# Fitting a nanobody to the chaperone SycN

The nanobody covers a surface of helices, strands and loops on SycN, a type III secretion chaperone from Desulfovibrionaceae. All structures and binding changes described here come from a computer model judging predicted interfaces, and none is measured.

Target sequence: MTPHEMLDALSRRTGAALSFNGDGLCRLRFDGRFIVDLEVADEEDAIWLYARLGPLPAGEPGRALMERMMRAHCLGRESGNTLFGLDGEELMAFARVAAAGAGEDTLFTALEDFLDVLAHWADELQQGRWPAP

Starting nanobody: QVQLQESGGGLVQPGGSLRLSCAASGFGIGLAEMYWVRQAPEKGLEWVSTISPRGRYIYYKDSVKGRFTVSRDNAKNTLYLQMNSLKPEDAAQYYCATTGGIQDTELYRGQGTQVTVSS

Structure prediction before any mutation:
Amino acid sequence: MTPHEMLDALSRRTGAALSFNGDGLCRLRFDGRFIVDLEVADEEDAIWLYARLGPLPAGEPGRALMERMMRAHCLGRESGNTLFGLDGEELMAFARVAAAGAGEDTLFTALEDFLDVLAHWADELQQGRWPAP
Amino acid sequence: QVQLQESGGGLVQPGGSLRLSCAASGFGIGLAEMYWVRQAPEKGLEWVSTISPRGRYIYYKDSVKGRFTVSRDNAKNTLYLQMNSLKPEDAAQYYCATTGGIQDTELYRGQGTQVTVSS
């Protein structure tokens, strides 16, 4: 599949009308709190998933969190295909979804895994266990 | 349109068990965190449990840990709550809740199902 065909497949599966904008970006919202950007990289034949987890806590809590995230990231044992990083002081999660060999459900399954990881780390960073009005 | 339908409530003696179901329609639950919440008389809405999209991460209110088990079957678009060792303080209207499908920001819950524990 091409990256655009993968997004079309996701649109069919979810019933949402999804498209990349002029910059190759599609911004998604999940669970009223997760923003996941899908970015097409035509020269890489892939879609990148990006999410901001929030600012790194100051001091020892931030250091301890970074250590836990590095341990979880090691060989993908607790993060799967999700990668972590810092953009300035902002924690980031991201993943690459290859279009080569992709099937009808490839992007959906990748999002399923990505959101599972996001839910865990967002809950570790925040006190809330469900959205409140 | 997102719809949630709870079922499986009823009257049970202390120490008894119930299994609640939540059938979802109008969206696929596979990309959503799902929640169980409850409301007892003279109390506000109380969080009970959260389960991640694949069910890899599960969180419970402390008072129900070890007694309640949440699960999901994404293929059947259904969420479950197994409640064991029920206590009078567990009596409430139980709701499943979610922010629904992709691009949705609204919080949805069903009509609820009543759990009554006779003393």
């Amino acid at each position: 599949m091409t990256p655009h065909e993968m997004l079309d497949a996701l649109s069919r599966r979810t019933g949402a009308a999804l498209s990349f904008n002029g910059d190759g970006l599609c911004r998604l919202r999940f669970d009223g709190r997760f923003i996941v950007d899908l970015e097409v990289a035509d020269e890489e034949d892939a879609i990148w998933l990006y999410a901001r987890l929030g600012p790194l806590p100051a001091g020892e809590p931030g250091r301890a969190l970074m250590e836990r995230m590095m341990r979880a990231h090691c060989l993908g044992r607790e993060s799967g295909n999700t990668l972590f990083g810092l953009d300035g002081e902002e924690l980031m999660a991201f993943a690459r979804v290859a279009a080569a060999g992709a099937g009808e459900d490839t992007l959906f399954t990748a999002l399923e895994d990505f959101l599972d990881v996001l839910a865990h780390w967002a809950d570790e960073l925040q006190q809330g266990r469900w959205p409140a009005p | 349109q997102v719809q949630l339908q709870e079922s499986g409530g009823g009257l049970v003696q202390p120490g008894g068990s119930l299994r609640l179901s939540c059938a979802a329609s109008g969206f696929g639950i596979g990309l959503a965190e799902m929640y169980w919440v409850r409301q007892a008389p003279e109390k506000g809405l109380e969080w009970v449990s959260t389960i991640s999209p694949r069910g890899r991460y599960i969180y419970y209110k402390d008072s129900v840990k070890g007694r309640f088990t949440v699960s999901r079957d994404n293929a059947k678009n259904t969420l479950y709550l197994q409640m064991n060792s029920l206590k009078p303080e567990d009596a409430a209207q139980y709701y499943c809740a979610t922010t629904g499908g992709i691009q949705d920001t609204e919080l949805y819950r069903g009509q609820g199902t009543q759990v009554t524990v006779s003393s």

Residues are numbered sequentially along each chain, without an antibody numbering scheme. Every mutation is in the binder, in either its framework or its binding loops, CDR1 to CDR3. Each mutant is built from and compared with the template, the best design so far.

## 1. What does G30K+E33S do in CDR1?

Predicted binding is weaker. In the template, binder G30 only grazes target F108 and E112, while binder E33 forms a salt bridge with target R33 and a backbone hydrogen bond with target D31. Serine cannot keep the salt bridge, but the mutant has no reliable modelled position, and neither mutation can be blamed alone.

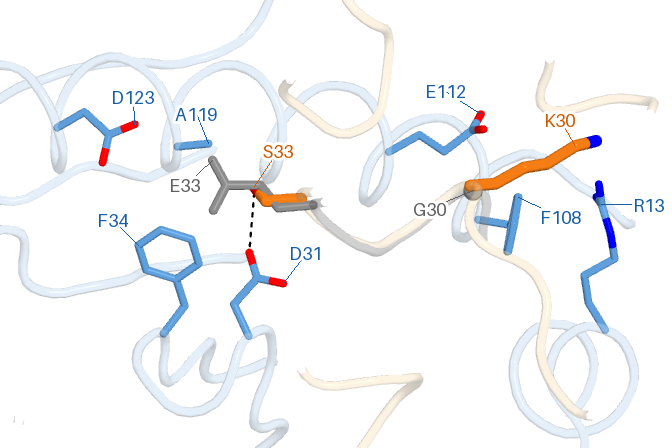
G30K+E33S near target D31, F108 and E112, with old side chains gray, new ones orange and target residues blue. In every panel, a dashed line is a polar contact in that particular model; some don't hold up in repeat predictions, and the text doesn't count them.

## 2. How does R54H+Y57L fare in CDR2?

This pair is predicted to destabilize the complex. Binder R54 normally forms a salt bridge with target D113, and binder Y57 rests against target D116 and H120. Losing a positive charge beside this acidic helix may contribute, although the mutant's placement is uncertain.

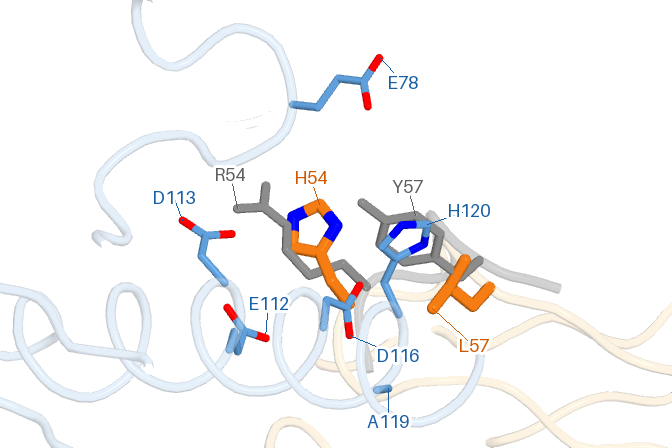
R54H+Y57L beside target E112, D113, D116 and H120.

## 3. What happens with Q103G in CDR3?

The mutant is predicted to bind more weakly. Binder Q103 lies along a target strand, touching L28 and hydrogen bonding to the backbone of R27 and R29. Flexible glycine may loosen this pairing, but no dependable structure confirms it.

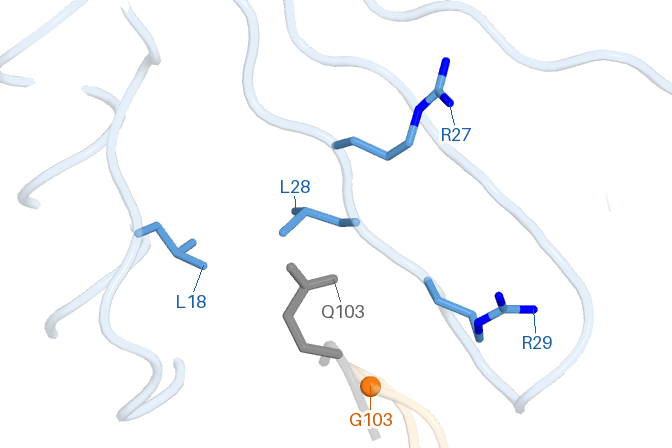
Q103G alongside target R27, L28 and R29.

## 4. Does Y57F make a difference?

It is predicted to be harmless but no improvement, so the template stays. Either ring at this CDR2 position lies against target D116 and H120, suggesting that the hydroxyl adds little. Binder L107 loses contact with target W130 at no evident cost.

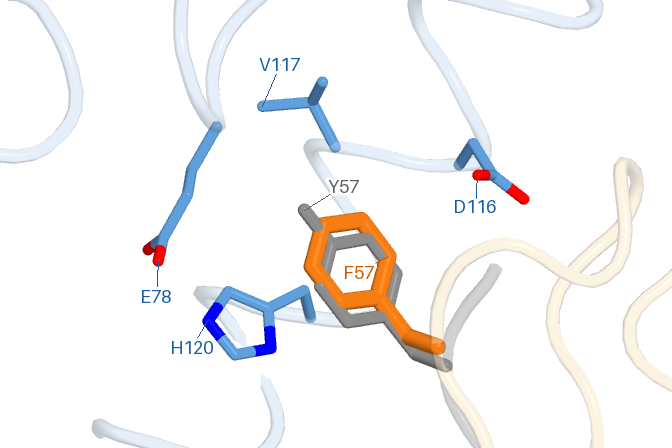
Y57F near target D116 and H120.

## 5. What follows from L31F+Y57Q?

Together they are predicted to be harmful. Binder L31, in CDR1, nestles among target F30, F108, L111, E112 and L115. Phenylalanine might crowd this largely hydrophobic pocket, while glutamine removes the ring at binder position 57. The effects cannot be separated, and the mutant's binding geometry is unresolved.

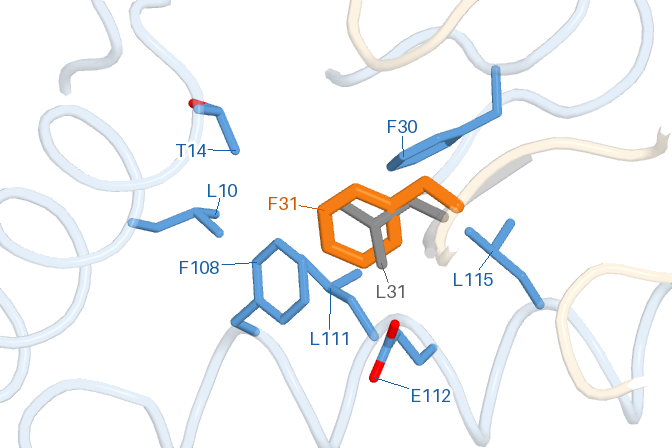
L31F among target F30, F108, L111 and L115.

## 6. What about L31N?

Predicted binding weakens. Asparagine is close to leucine in size, but its polar amide would find few partners among target F30, F108, L111 and L115. This is an inference from the template, since the mutant cannot be placed reliably.

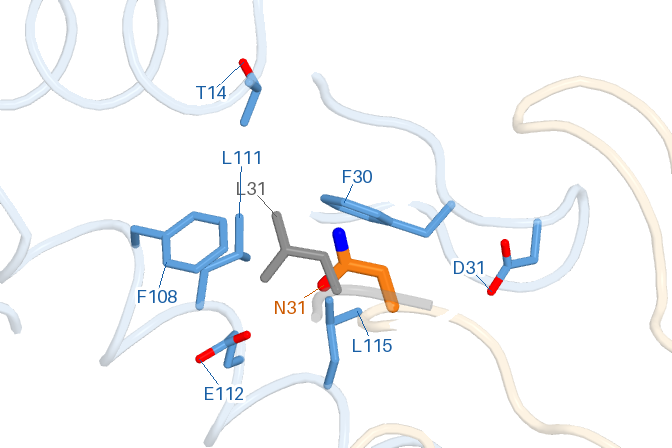
L31N with target F30, F108, L111 and L115.

## 7. How does A32H+Q103W compare?

It is predicted to bind more weakly. Binder A32, in CDR1, only brushes target D31, whereas binder Q103 pairs with the target strand at R29. Either larger side chain could be hard to accommodate, but there is no trustworthy model of the complex to show which.

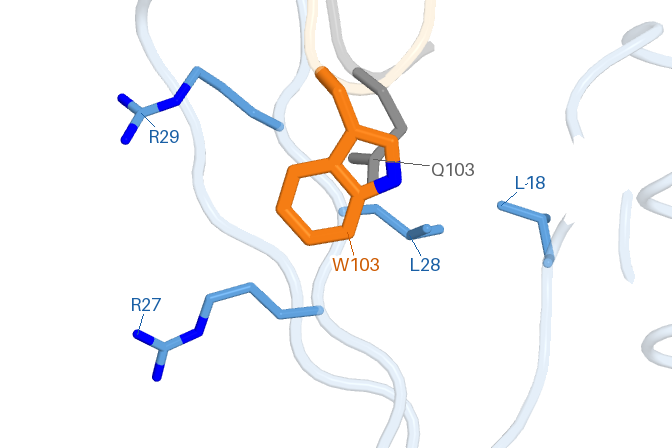
Q103W beside target L18, R27, L28 and R29.

## 8. What does S52T change in CDR2?

It is predicted to stabilize the complex, and this mutant becomes the template. Threonine keeps serine's hydrogen bond to target D116 and also reaches target A119. The packing offered by its extra methyl group plausibly outweighs losses elsewhere: binder Y59 leaves target D123, and binder T99 loses a hydrogen bond to target G32.

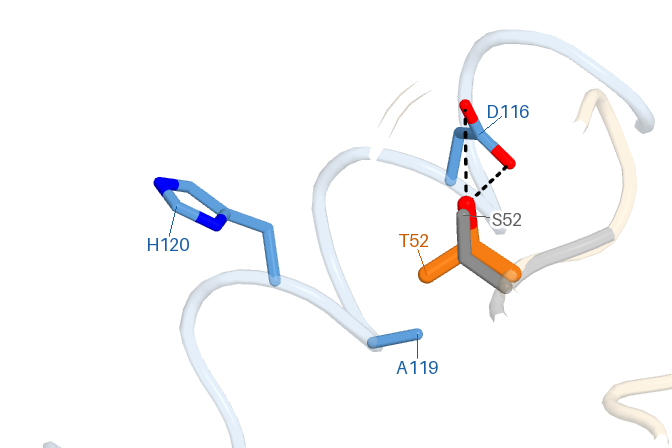
S52T next to target D116, A119 and H120.

## 9. How does T52Y behave?

Predicted binding is weaker, so T52 stays. Tyrosine still touches target D116 and A119, but its hydrogen bond goes to target D123 instead of D116. Binder R56 also loses its salt bridge to target D116, suggesting that the long side chain disturbs the network around this aspartate.

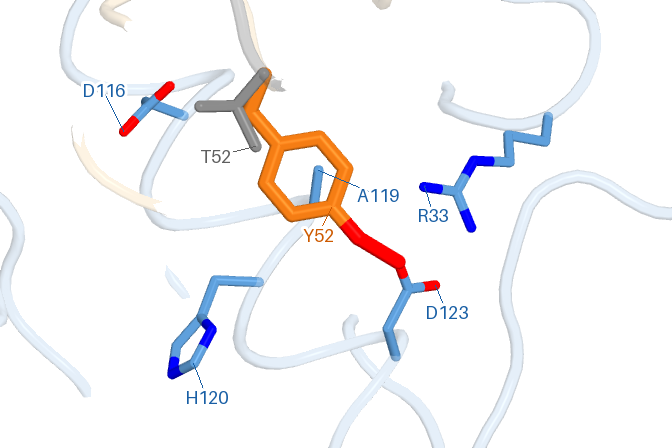
T52Y with target D116, A119 and D123.

## 10. What is the effect of L31D?

The mutant is predicted to bind far more weakly. Aspartate would bring a negative charge into leucine's hydrophobic pocket, close to acidic target E112. Burying that charge is a likely cause, though how the mutant would sit remains uncertain.

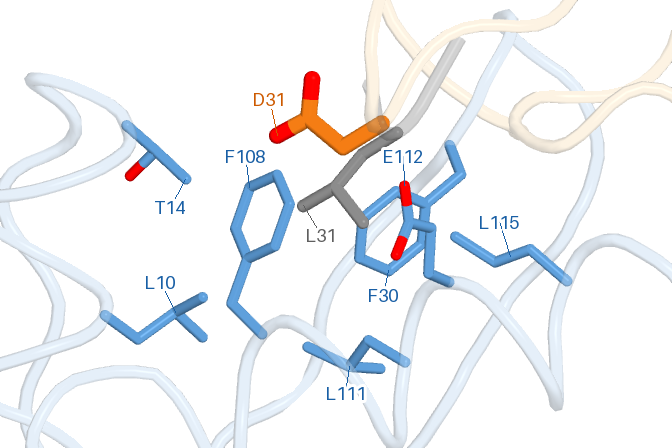
L31D laid onto the template's pose, among target F30, F108, E112 and L115.

## 11. What comes of I102V in CDR3?

Predicted binding is stronger, and V102 enters the template. Isoleucine touches target T14, A16 and F30, while the shorter valine touches T14, L28 and F30. It may fit better against the target strand, although this exchange of contacts does not clearly explain the gain.

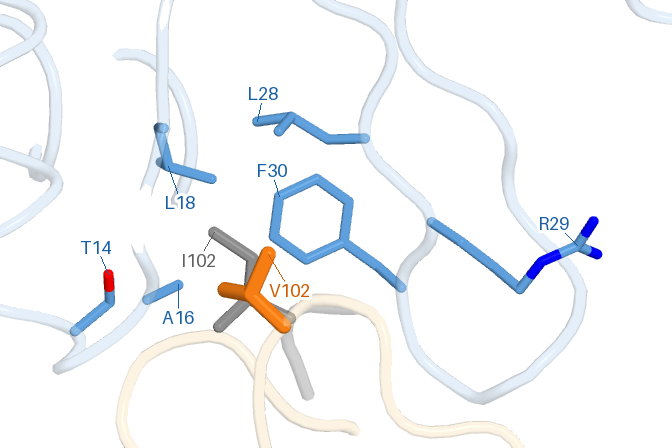
I102V among target T14, A16, L28 and F30.

## 12. How does R56F+T99I turn out?

It is predicted to destabilize the complex greatly. In CDR2, phenylalanine gives up arginine's salt bridges to target D113 and D116 and scarcely reaches the surface. In CDR3, isoleucine stays against target D31 and G32 but loses threonine's hydrogen bond to the G32 backbone. Both remove polar interactions, so either or both may be responsible.

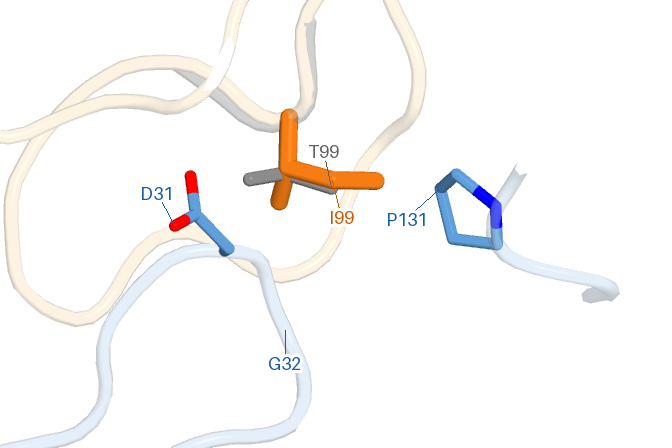
T99I near target D31, G32 and P131.

## 13. What does E33Y+Q103N do?

The mutant is predicted to bind more tightly, and both mutations join the template. Binder E33 has a salt bridge to target R33 but sits near the like charge of target D31. Tyrosine removes both interactions, settles against target D31, F34, L115, A119 and W130, and hydrogen bonds to the L115 backbone. Nearby, binder Y35 gains a hydrogen bond to target D31.

Binder N103 keeps the backbone pairing with target R29 while giving up target R27 and L28. This comparison alone cannot divide the credit.

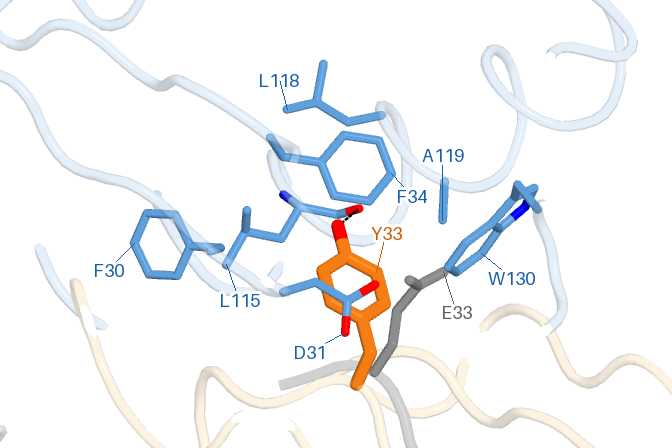
E33Y among target D31, F34, L115, A119 and W130.

## 14. What happens with Y33E alone?

The reversal is predicted to be harmful, so Y33 stays. Glutamate recovers the salt bridge to target R33 but again faces target D31 and abandons target F34, L115 and W130. Because binder N103 is unchanged, this isolates a benefit of tyrosine, probably from broader packing and less repulsion.

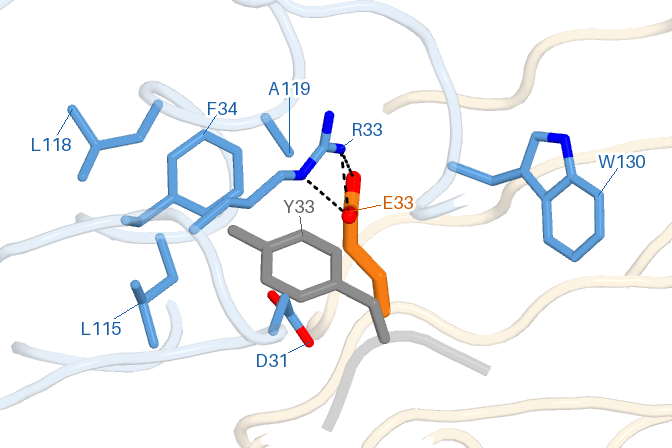
Y33E with target D31, R33, F34 and W130.

## 15. How does T50I affect the complex?

Predicted binding is weaker, and the template keeps T50. Both residues at this CDR2 position lean on target W130, so the contacts do not explain the difference.

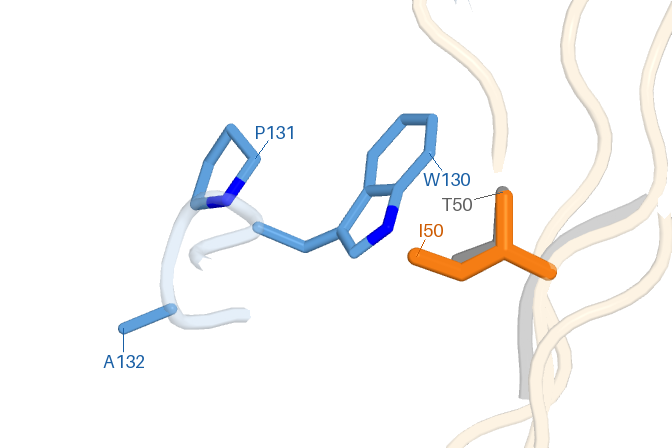
T50I beside target W130, P131 and A132.

## 16. What results from T52I?

Predicted binding is much weaker. Isoleucine still touches target D116 but has no hydroxyl to bond with it, and binder G55 loses its backbone hydrogen bond to the same aspartate. Taken with serine, threonine and tyrosine, this suggests that the position suits a small residue whose hydroxyl meets target D116.

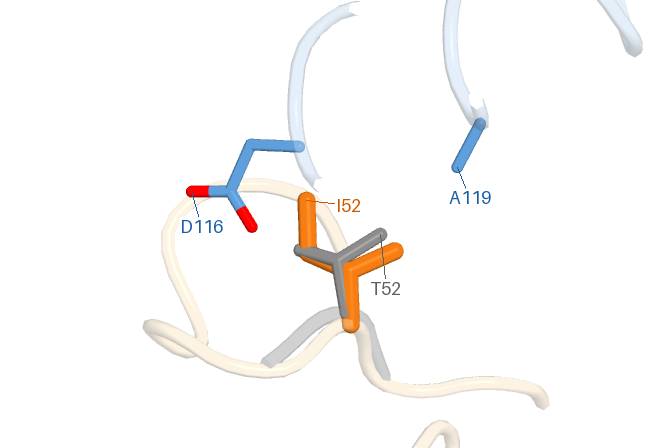
T52I next to target D116 and A119.

## What this target wants from a binder

The best design is mutant 13, which carries E33Y+S52T+I102V+Q103N and is predicted to bind far more tightly than the start, with a confidently modelled interface.

Final nanobody: QVQLQESGGGLVQPGGSLRLSCAASGFGIGLAYMYWVRQAPEKGLEWVSTITPRGRYIYYKDSVKGRFTVSRDNAKNTLYLQMNSLKPEDAAQYYCATTGGVNDTELYRGQGTQVTVSS

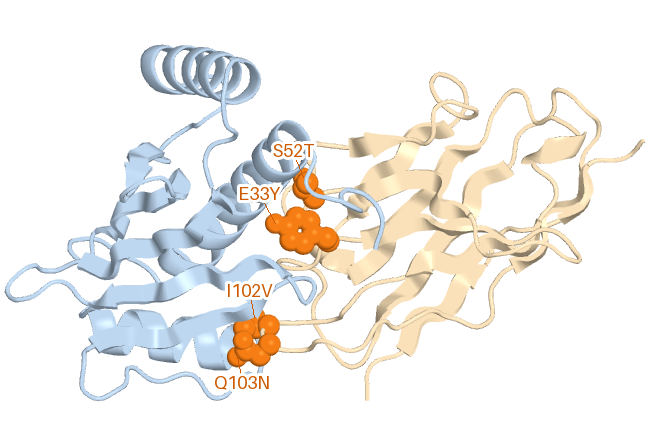
The whole final complex, with the target pale blue, the binder pale orange and side chains that differ from the start as orange spheres.

In CDR1, the predictions favor leucine at 31, in the pocket around target F108 and L115, and tyrosine at 33, against target F34 and W130.

In CDR2, they favor threonine at 52, hydrogen bonded to target D116, and threonine over isoleucine at 50. Tyrosine and phenylalanine serve about equally at 57. Binder R54 and R56 appear to suit the acidic helix, though neither is mutated alone.

In CDR3, they favor compact valine at 102 and accept glutamine or asparagine at 103, paired with the backbone of target R29. Binder T99 supplies hydrogen bonds to target D31, but its own contribution is not isolated.

The predictions argue against polar or charged residues at binder position 31, glutamate at 33, bulky or purely hydrophobic residues at 52, glycine at 103, and making 56 and 99 hydrophobic together.